The starting design is a 63-residue minibinder against a NadR/Ttd14 AAA domain-containing protein from Alphaproteobacteria.

Target sequence: MTCNTPLRVVLIGAESTGKTTLCIELARHYKTIWVAEYGRELWEEKLAAQSLKGGDIPEWTDEDFIHIAKEQQRRENEAAGRANAVLFADTNAFATATWYERYAGKRHPEVDAIGNADKVDLYLIPTPEVPFVQDGVRDGEKIRGWMHDRFVELIEHAGVPYTLITGPWEGRVEQAVAAIDALLARCESAPTA

Starting binder sequence: SKMKKAIIVLKKDEDGEWEPVAVKKEDKPDEEYNPDRYGGSMSTILELQDNGYDPKLEFLPDN

Co-folded model of the target and the binder:
């Protein structure tokens, strides 16, 4: 196994699973930096524009997805030069390619190619949580479930190590730290020239 | 091509990001939205569309 320098740990998962909060807490714990989700920044710009002129759902174009994938990866690579031993990213271009699939019903070859060039040593995948399955699962839950399952499927196919982060928030940082510490230990034992 | 109407009510959270705080469906006017069950405007939009709705956004003021 070849380890990147710095190590690249990516939080990937369905919307509203605590990815960003976890990313921030992990960067604090390891005294390093993290890269925010650029696609969220663009989405908020689109929503702000719509808030001034009506309630239509903003459109995502193929160019938007290509731009998001490129910009996310660029920001990660730039941040890697400043990270302390490990860099955390809130999503990546690989994830953007799967969001494209959800929106378009098909894969985009250029977005796929960008995502396949991502550097990743470990994915951390926070699971979506549902308090009472019998009566509470409504708007958005099927999409979150699909995204989660699809990310796991694609990551397994890519052969990149991953760890599921489950249960209530109080245990999630601890789970992530255990996985990252194990990764650091494995990479520290690599032979030197 | 006759889709059901829905409105996703968005409000800015502490970080300035738009969050769903209610979903109003024309065919289920008494149904209450529970934000603790769901998250994310993107997932909410997509699932409503999959279920035959044509959703629109309502943006609540910051204050």
């Amino acid at each position: 196994m070849t380890c990147n320098t710095p190590l690249r740990v990516v939080l990937i998962g369905a919307e509203s699973t605590g990815k960003t909060t976890l990313c921030i807490e992990l960067a604090r714990h390891y005294k390093t930096i993290w890269v925010a989700e650029y696609g969220r920044e663009l989405w908020e710009e689109k929503l702000a524009a719509q808030s001034l002129k009506g309630g239509d759902i903003p459109e995502w174009t193929d160019e938007d997805f290509i731009h998001i994938a490129k910009e996310q990866q660029r920001r990660e690579n730039e941040a890697a030069g400043r990270a302390n031993a490990v860099l955390f990213a809130d999503t990546n271009a690989f994830a953007t390619a799967t969001w494209y699939e959800r929106y378009a019903g098909k894969r985009h070859p250029e977005v796929d190619a960008i995502g396949n060039a991502d550097k990743v040593d470990l994915y951390l995948i926070p699971t979506p949580e549902v308090p009472f399955v019998q009566d509470g699962v409504r708007d958005g839950e099927k999409i979150r479930g699909w995204m989660h399952d699809r990310f796991v499927e694609l990551i397994e196919h890519a052969g990149v190590p991953y760890t599921l982060i489950t249960g209530p928030w109080e245990g999630r940082v601890e789970q992530a730290v255990a996985a990252i510490d194990a990764l650091l230990a494995r990479c520290e034992s690599a032979p030197t020239a | 091509s006759k889709m059901k109407k829905a409105i996703i009510v968005l409000k800015k959270d502490e970080d300035g990001e738009w969050e769903p705080v209610a979903v109003k469906k024309e065919d289920k006017p008494d149904e209450e939205y529970n934000p603790d069950r769901y998250g994310g405007s993107m997932s909410t939009i997509l699932e409503l569309q999959d279920n035959g709705y044509d959703p629109k956004l309502e943006f609540l003021p910051d204050n």

The structures, and the effect of every mutation, are inferred from computational predictions rather than measured.

The binder's helix 1 sets M42 against target W43, W60, W99 and Y103, while its S43 hydrogen-bonds to target E15 and its D50 pairs with target R102. Strand 2 meets the target helix bearing R40 and E44. On strand 3, the backbone of binder L57 hydrogen-bonds to that of target G55, and binder F59 rests on target L47, Q50 and S51. This is the first working design, and each variant is made from, and compared with, the working design of the moment. All mutations are in the binder.

## Variant 1

Q: What does L46→Q do in helix 1?

A: Predicted affinity is about the same, and the working design stays. Leucine lies against target R102 and I143, whereas the more polar glutamine keeps only R102. The binder shifts, its S43 losing the hydrogen bonds to target E15 and its W18 reaching target S51.

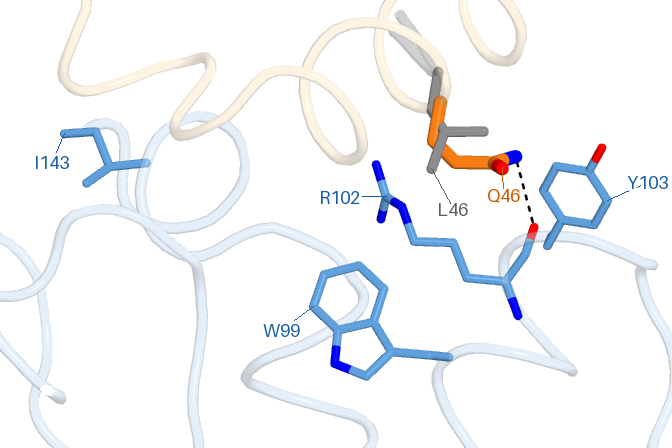
L46→Q beside target W99, R102, Y103 and I143, with the old side chain gray, the new one orange and target residues blue. These views use one predicted model apiece and draw its polar contacts as dashes; the text goes by what most predictions agree on, which may be fewer bonds.

## Variant 2

Q: How do E17→Q, M42→D, K56→L and F59→Q fare together?

A: They are predicted to weaken binding greatly and are discarded. No reliable binding arrangement emerges. Aspartate puts a charge where methionine sat among aromatic rings, the side chains that paired with target R40 and D56 lose their charges, and strand 3 loses its phenyl ring. Any of these could contribute.

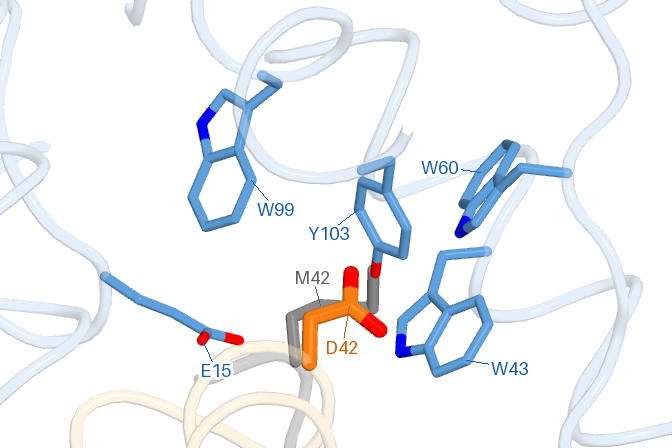
M42→D overlaid on the earlier pose, with target E15, W43, W60, W99 and Y103.

## Variant 3

Q: What follows from G39→Y in a loop and L46→V in helix 1?

A: The pair is predicted to be harmless but no better, so it is not kept. Tyrosine settles against target S16, which glycine only grazed, while the shorter valine nearly loses target R102 and I143. The gain and loss may offset each other.

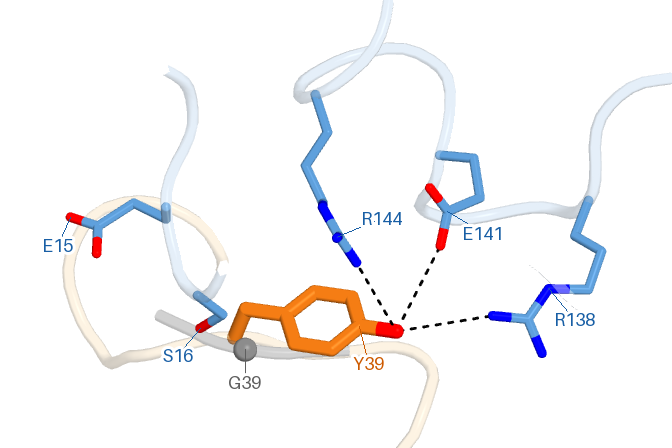
G39→Y near target E15, S16 and R144.

## Variant 4

Q: What is the effect of E17→R, M42→L, L46→M and K56→R?

A: This is a much poorer predicted binder, and it is dropped. Its placement is too uncertain to assign contacts. Arginine reverses the charge that paired with target R40, and branched leucine may fit the target's aromatic cluster less well than flexible methionine, but neither mutation is isolated here.

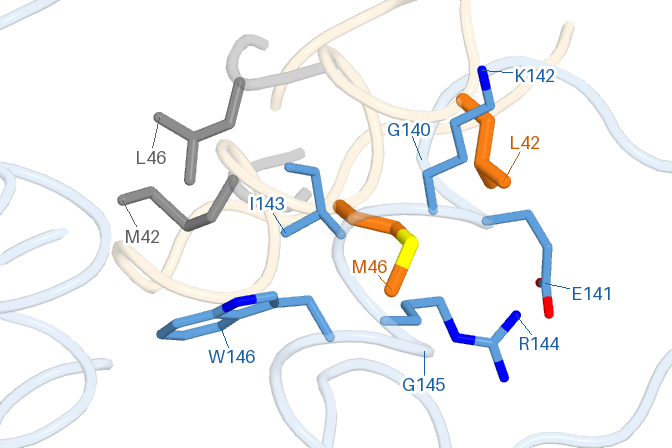
M42→L and L46→M overlaid on the earlier pose, with target G140 through W146.

## Variant 5

Q: What happens with D50→I in helix 1 and L57→I in strand 3?

A: The result is computed to be neutral, leaving the working design unchanged. Binder position 50 gives up its salt bridge to target R102, which suggests that the bridge is dispensable. At position 57, the similarly hydrophobic isoleucine preserves the backbone bond to target G55 and the packing against target G55 and I57.

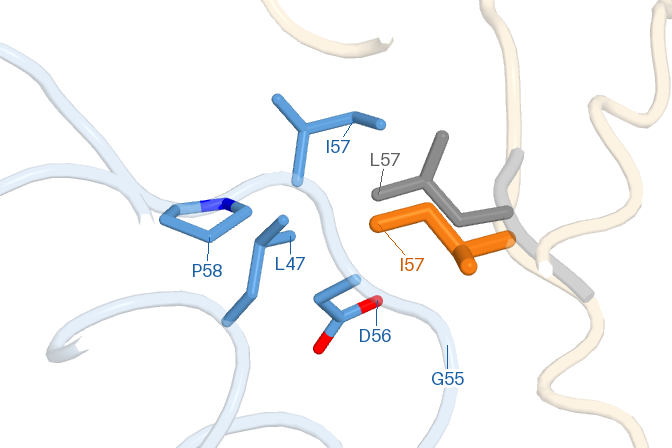
Binder L57→I beside target L47, G55, D56 and I57.

## Variant 6

Q: How does helix 1 respond to S41→I and L46→F?

A: Predicted affinity decreases, and neither is kept. Isoleucine touches target W43 but cannot make serine's hydrogen bond to it. Phenylalanine adds contacts with target W99 and Y103, yet binder M42 loses target W60. Either the missing bond or crowding by the new ring could be responsible.

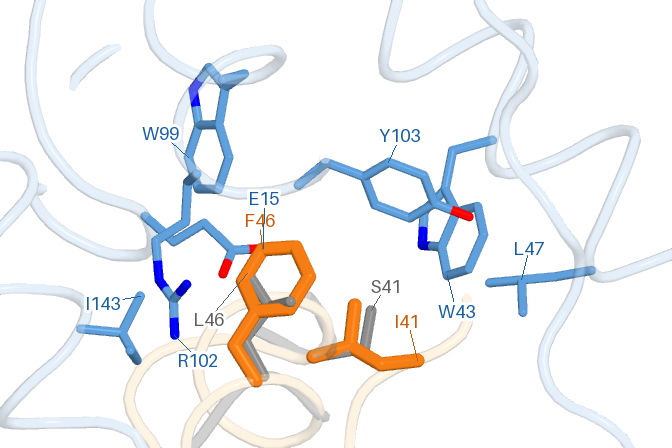
L46→F and S41→I with target W43, W99, R102, Y103 and I143.

## Variant 7

Q: What do D36→Y in a loop and I45→V in helix 1 do?

A: They leave predicted binding essentially level and are not adopted. Neither residue at position 36 makes lasting contact with the target. Valine, though smaller than isoleucine, still offers a hydrophobic surface to target W43 and I57.

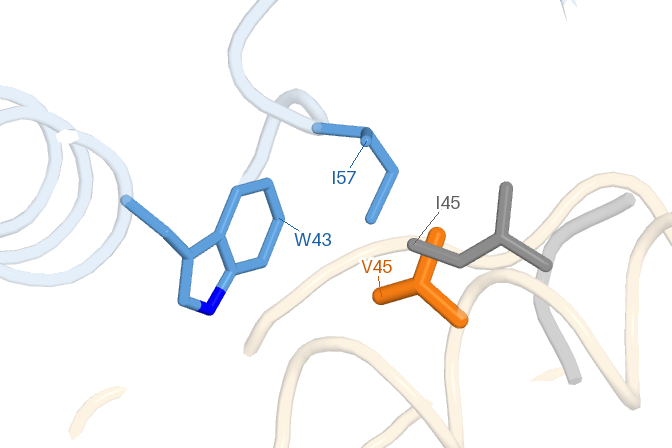
I45→V with target W43 and I57.

## Variant 8

Q: What comes of combining M42→W with L57→K?

A: The combination is computed to be highly unfavorable and is set aside. No dependable complex is predicted. Tryptophan may be too bulky for methionine's place among the target's aromatic rings, and lysine brings a charge to where leucine met target G55 and I57. Their effects cannot be separated.

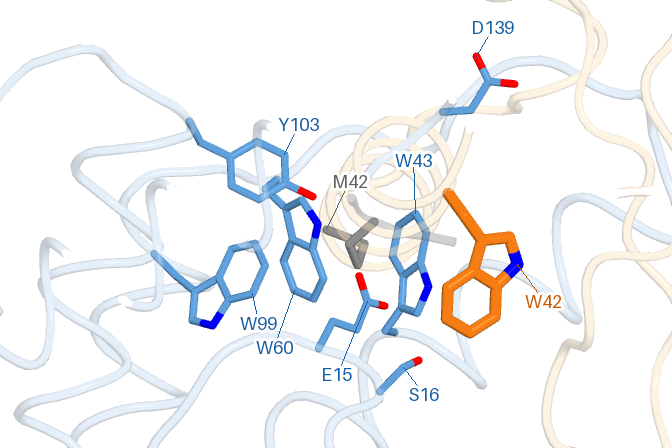
M42→W overlaid on the earlier pose, with target W43, W60, W99 and Y103.

## Variant 9

Q: What does Y38→L do in the loop before helix 1?

A: It is predicted to strengthen binding and enters the working design. Tyrosine lies against target D139, whereas the smaller leucine hardly reaches it. With no new contact appearing, the contacts do not explain the gain.

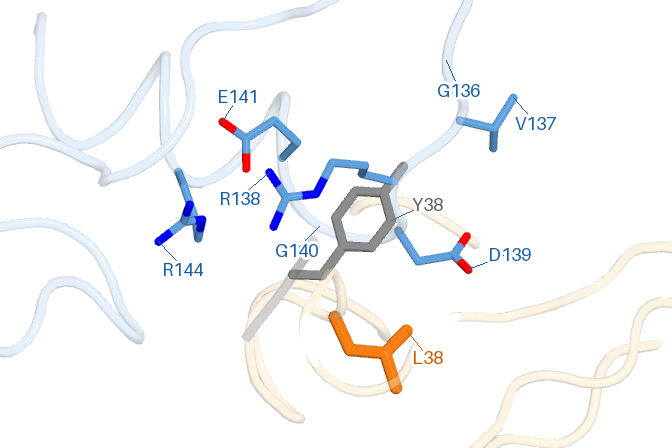
Y38→L near target R138, D139, G140 and E141.

## Variant 10

Q: How does strand 2 respond to E17→R?

A: Predicted affinity hardly changes, and glutamate stays. The salt bridge to target R40 gives way to a close pairing of positive charges, but the like-charge pairing with target E44 disappears. Arginine still lies against both, so the electrostatic changes may roughly cancel.

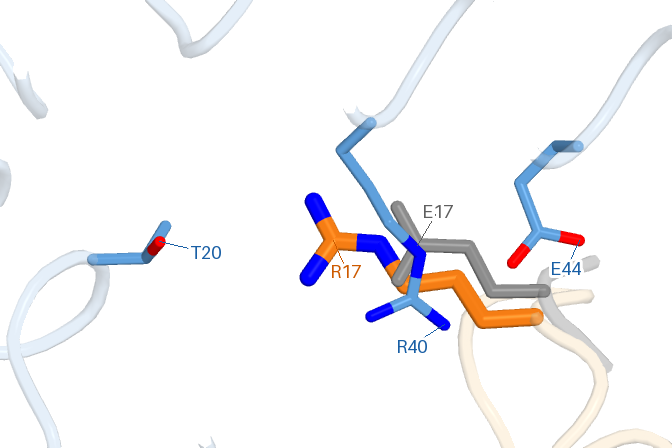
E17→R with target T20, R40 and E44.

## Variant 11

Q: What is the effect of D50→V with L57→K?

A: Predicted affinity decreases sharply, and both are dropped. The binder has no trustworthy placement. Valine cannot form a salt bridge with target R102, but that loss is tolerated in variant 5. Suspicion therefore falls more on the charged lysine at a site facing hydrophobic target I57.

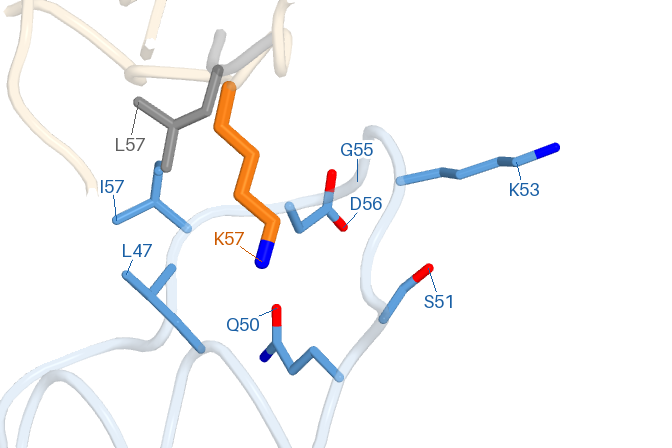
Binder L57→K with target L47, G55, D56 and I57.

## Variant 12

Q: How do K25→R, R37→M, G40→Y and L57→T fare?

A: The set is predicted to be very harmful and is rejected. Its contacts cannot be established. In the working design, binder K25 pairs with target D139, and binder R37 has a backbone hydrogen bond with target R138. Replacing glycine with tyrosine could strain the loop, and threonine offers less hydrophobic surface than leucine, but the cause is unresolved.

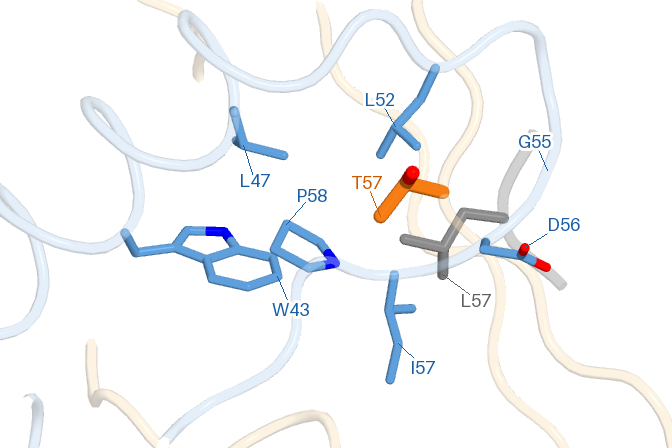
Binder L57→T with target W43, L47, G55 and I57.

## Variant 13

Q: What happens with E17→Y, K25→E, E31→Q and S41→Q?

A: This is a better predicted binder, and all four mutations are carried forward. On strand 2, the uncharged Y17 lies against target R40 and E44, while position 25 loses its salt bridge to target D139. Binder Q31, in a loop, meets target R138, where glutamate only brushed target V137. Binder Q41 keeps serine's hydrogen bond to target W43, adds packing against that ring and gains a backbone hydrogen bond with target E15. No single mutation can take the credit.

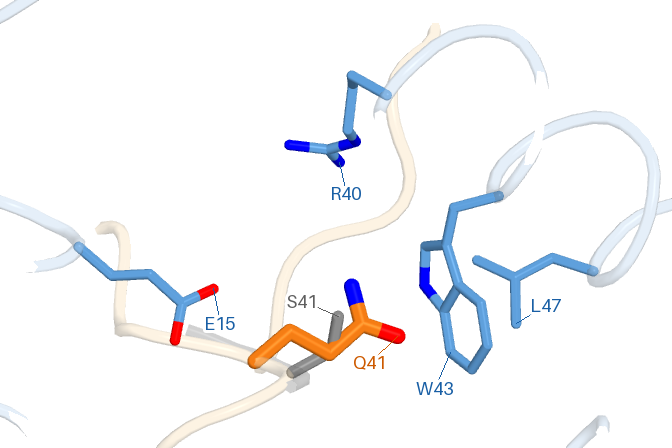
S41→Q with target E15, R40, W43 and L47.

## Variant 14

Q: What do T44→I and Q49→R do in helix 1?

A: Predicted affinity increases, and both join the working design. Glutamine scarcely reached target I57, but the longer, positive arginine forms a salt bridge with target E59. Isoleucine loses threonine's faint contact with target R138 to G140. The binder also shifts, gaining backbone hydrogen bonds from its P35 and D36 to target R144 and from its G40 to target E15, though its Q41 loses the contacts gained in variant 13. Both the bridge and the repositioning may help.

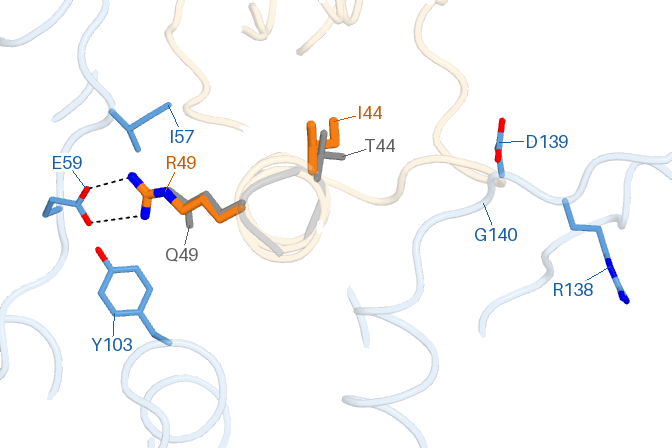
Q49→R and T44→I with target I57, E59 and R138 to G140.

## Variant 15

Q: What follows from F59→H in strand 3?

A: It is predicted to weaken binding greatly, so phenylalanine stays. The phenyl ring covers target L47, Q50 and S51, while the smaller, more polar histidine meets target L52 instead. Binder L10 also loses target L47. As the only mutation, it suggests that this patch needs a substantial nonpolar side chain.

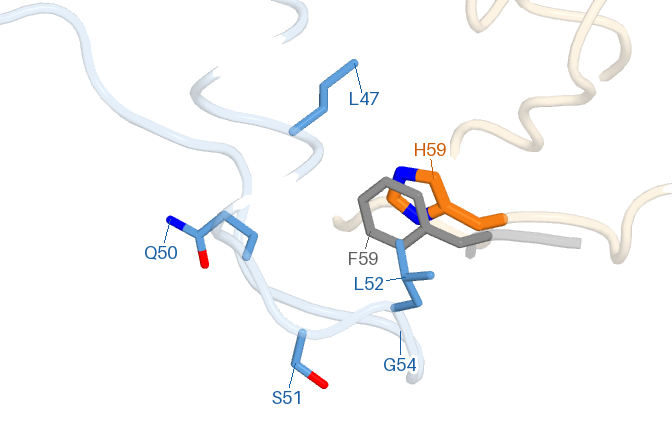
F59→H with target L47, Q50, S51 and L52.

## Variant 16

Q: How does strand 3 respond to L57→R?

A: The mutation is computed to be strongly unfavorable and is discarded. Arginine keeps the backbone bond to target G55 and the contact with target I57, and even hydrogen-bonds to the backbone of target L47 and D56. However, the binder shifts: its L10 leaves target L47, and its P35 and D36 lose their bonds to target R144. Accommodating a long, charged side chain here seems to cost more elsewhere than it gains locally.

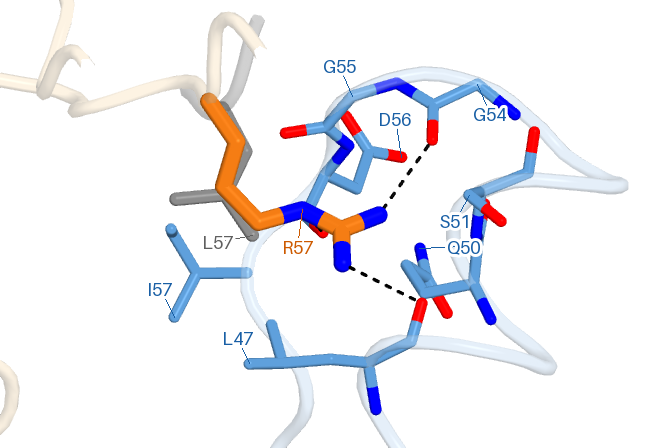
Binder L57→R with target L47, Q50, G55, D56 and I57.

## Variant 17

Q: What comes of Y17→D, L38→F, G40→R and E47→D together?

A: They give a far poorer predicted binder and are not kept. Binder D17 places a negative charge near target E44 and loses tyrosine's contact with target R40. The shortened D47 no longer reaches target E141 or the backbone of target K142. Binder F38 makes little contact, and the new arginine preserves glycine's backbone bond with target E15. The aspartates are plausible causes, though neither is tested alone.

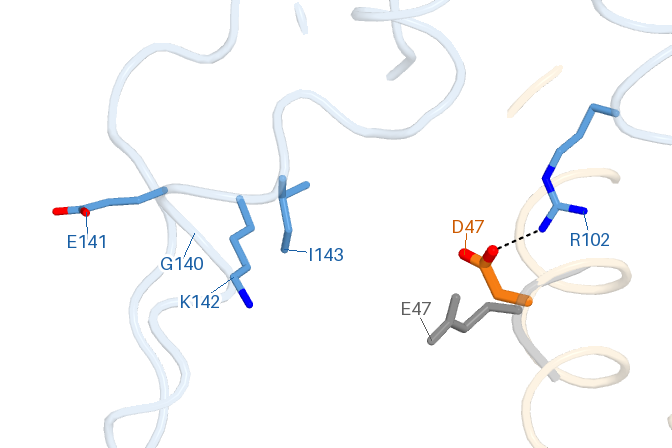
E47→D with target R102 and G140 to I143.

## Variant 18

Q: What does E47→Q do in helix 1?

A: It is predicted to be harmless, with no clear gain, and the working design stands. Glutamine keeps the contact with target E141 and the hydrogen bond to the backbone of target K142, and also touches target I143. Reach and hydrogen bonding appear to matter more here than charge.

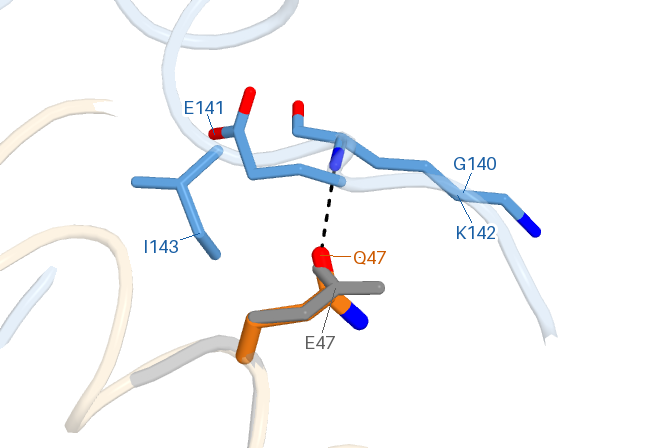
E47→Q with target G140, E141, K142 and I143.

## What this target wants

The best design is variant 14, a far better predicted binder than the start, with a confidently modelled interface. It carries E17→Y, K25→E, E31→Q, Y38→L, S41→Q, T44→I and Q49→R.

Final binder sequence: SKMKKAIIVLKKDEDGYWEPVAVKEEDKPDQEYNPDRLGGQMSIILELRDNGYDPKLEFLPDN

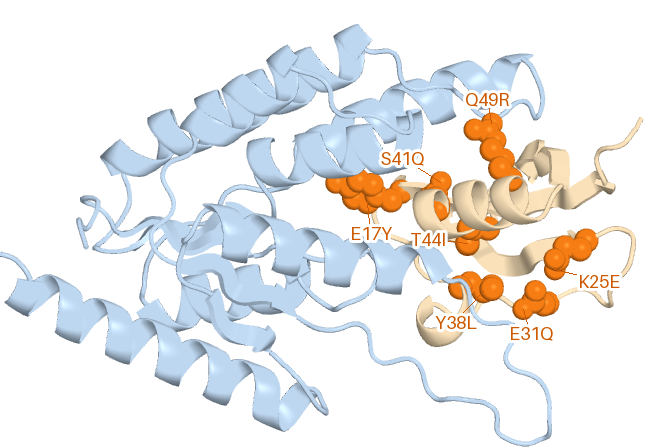
The whole final complex, with the target pale blue, the binder pale orange and side chains that differ from the start as orange spheres.

The predictions most clearly favor nonpolar side chains on strand 3: phenylalanine at binder position 59 against target L47, Q50 and S51, and leucine or isoleucine at 57 against target G55 and I57. They also appear to favor methionine at 42 among target W43, W60, W99 and Y103, although every replacement there comes with other mutations.

Around these anchors, the favored helix has a hydrogen-bonding residue at 41 for target W43, isoleucine or valine at 45, glutamate or glutamine at 47 for the backbone of target K142, and arginine at 49 for target E59. Backbone hydrogen bonds tie binder W18 to target R40 and E44, and the loop before the helix to target E15, S16 and R144. Leucine is preferred to tyrosine at binder position 38, while 17, 46 and 50 tolerate some variety.

The predictions argue against a positive charge at binder position 57 and histidine at 59. Less certainly, they disfavor replacing M42, placing aspartate at 17 or 47, and combining isoleucine at 41 with phenylalanine at 46.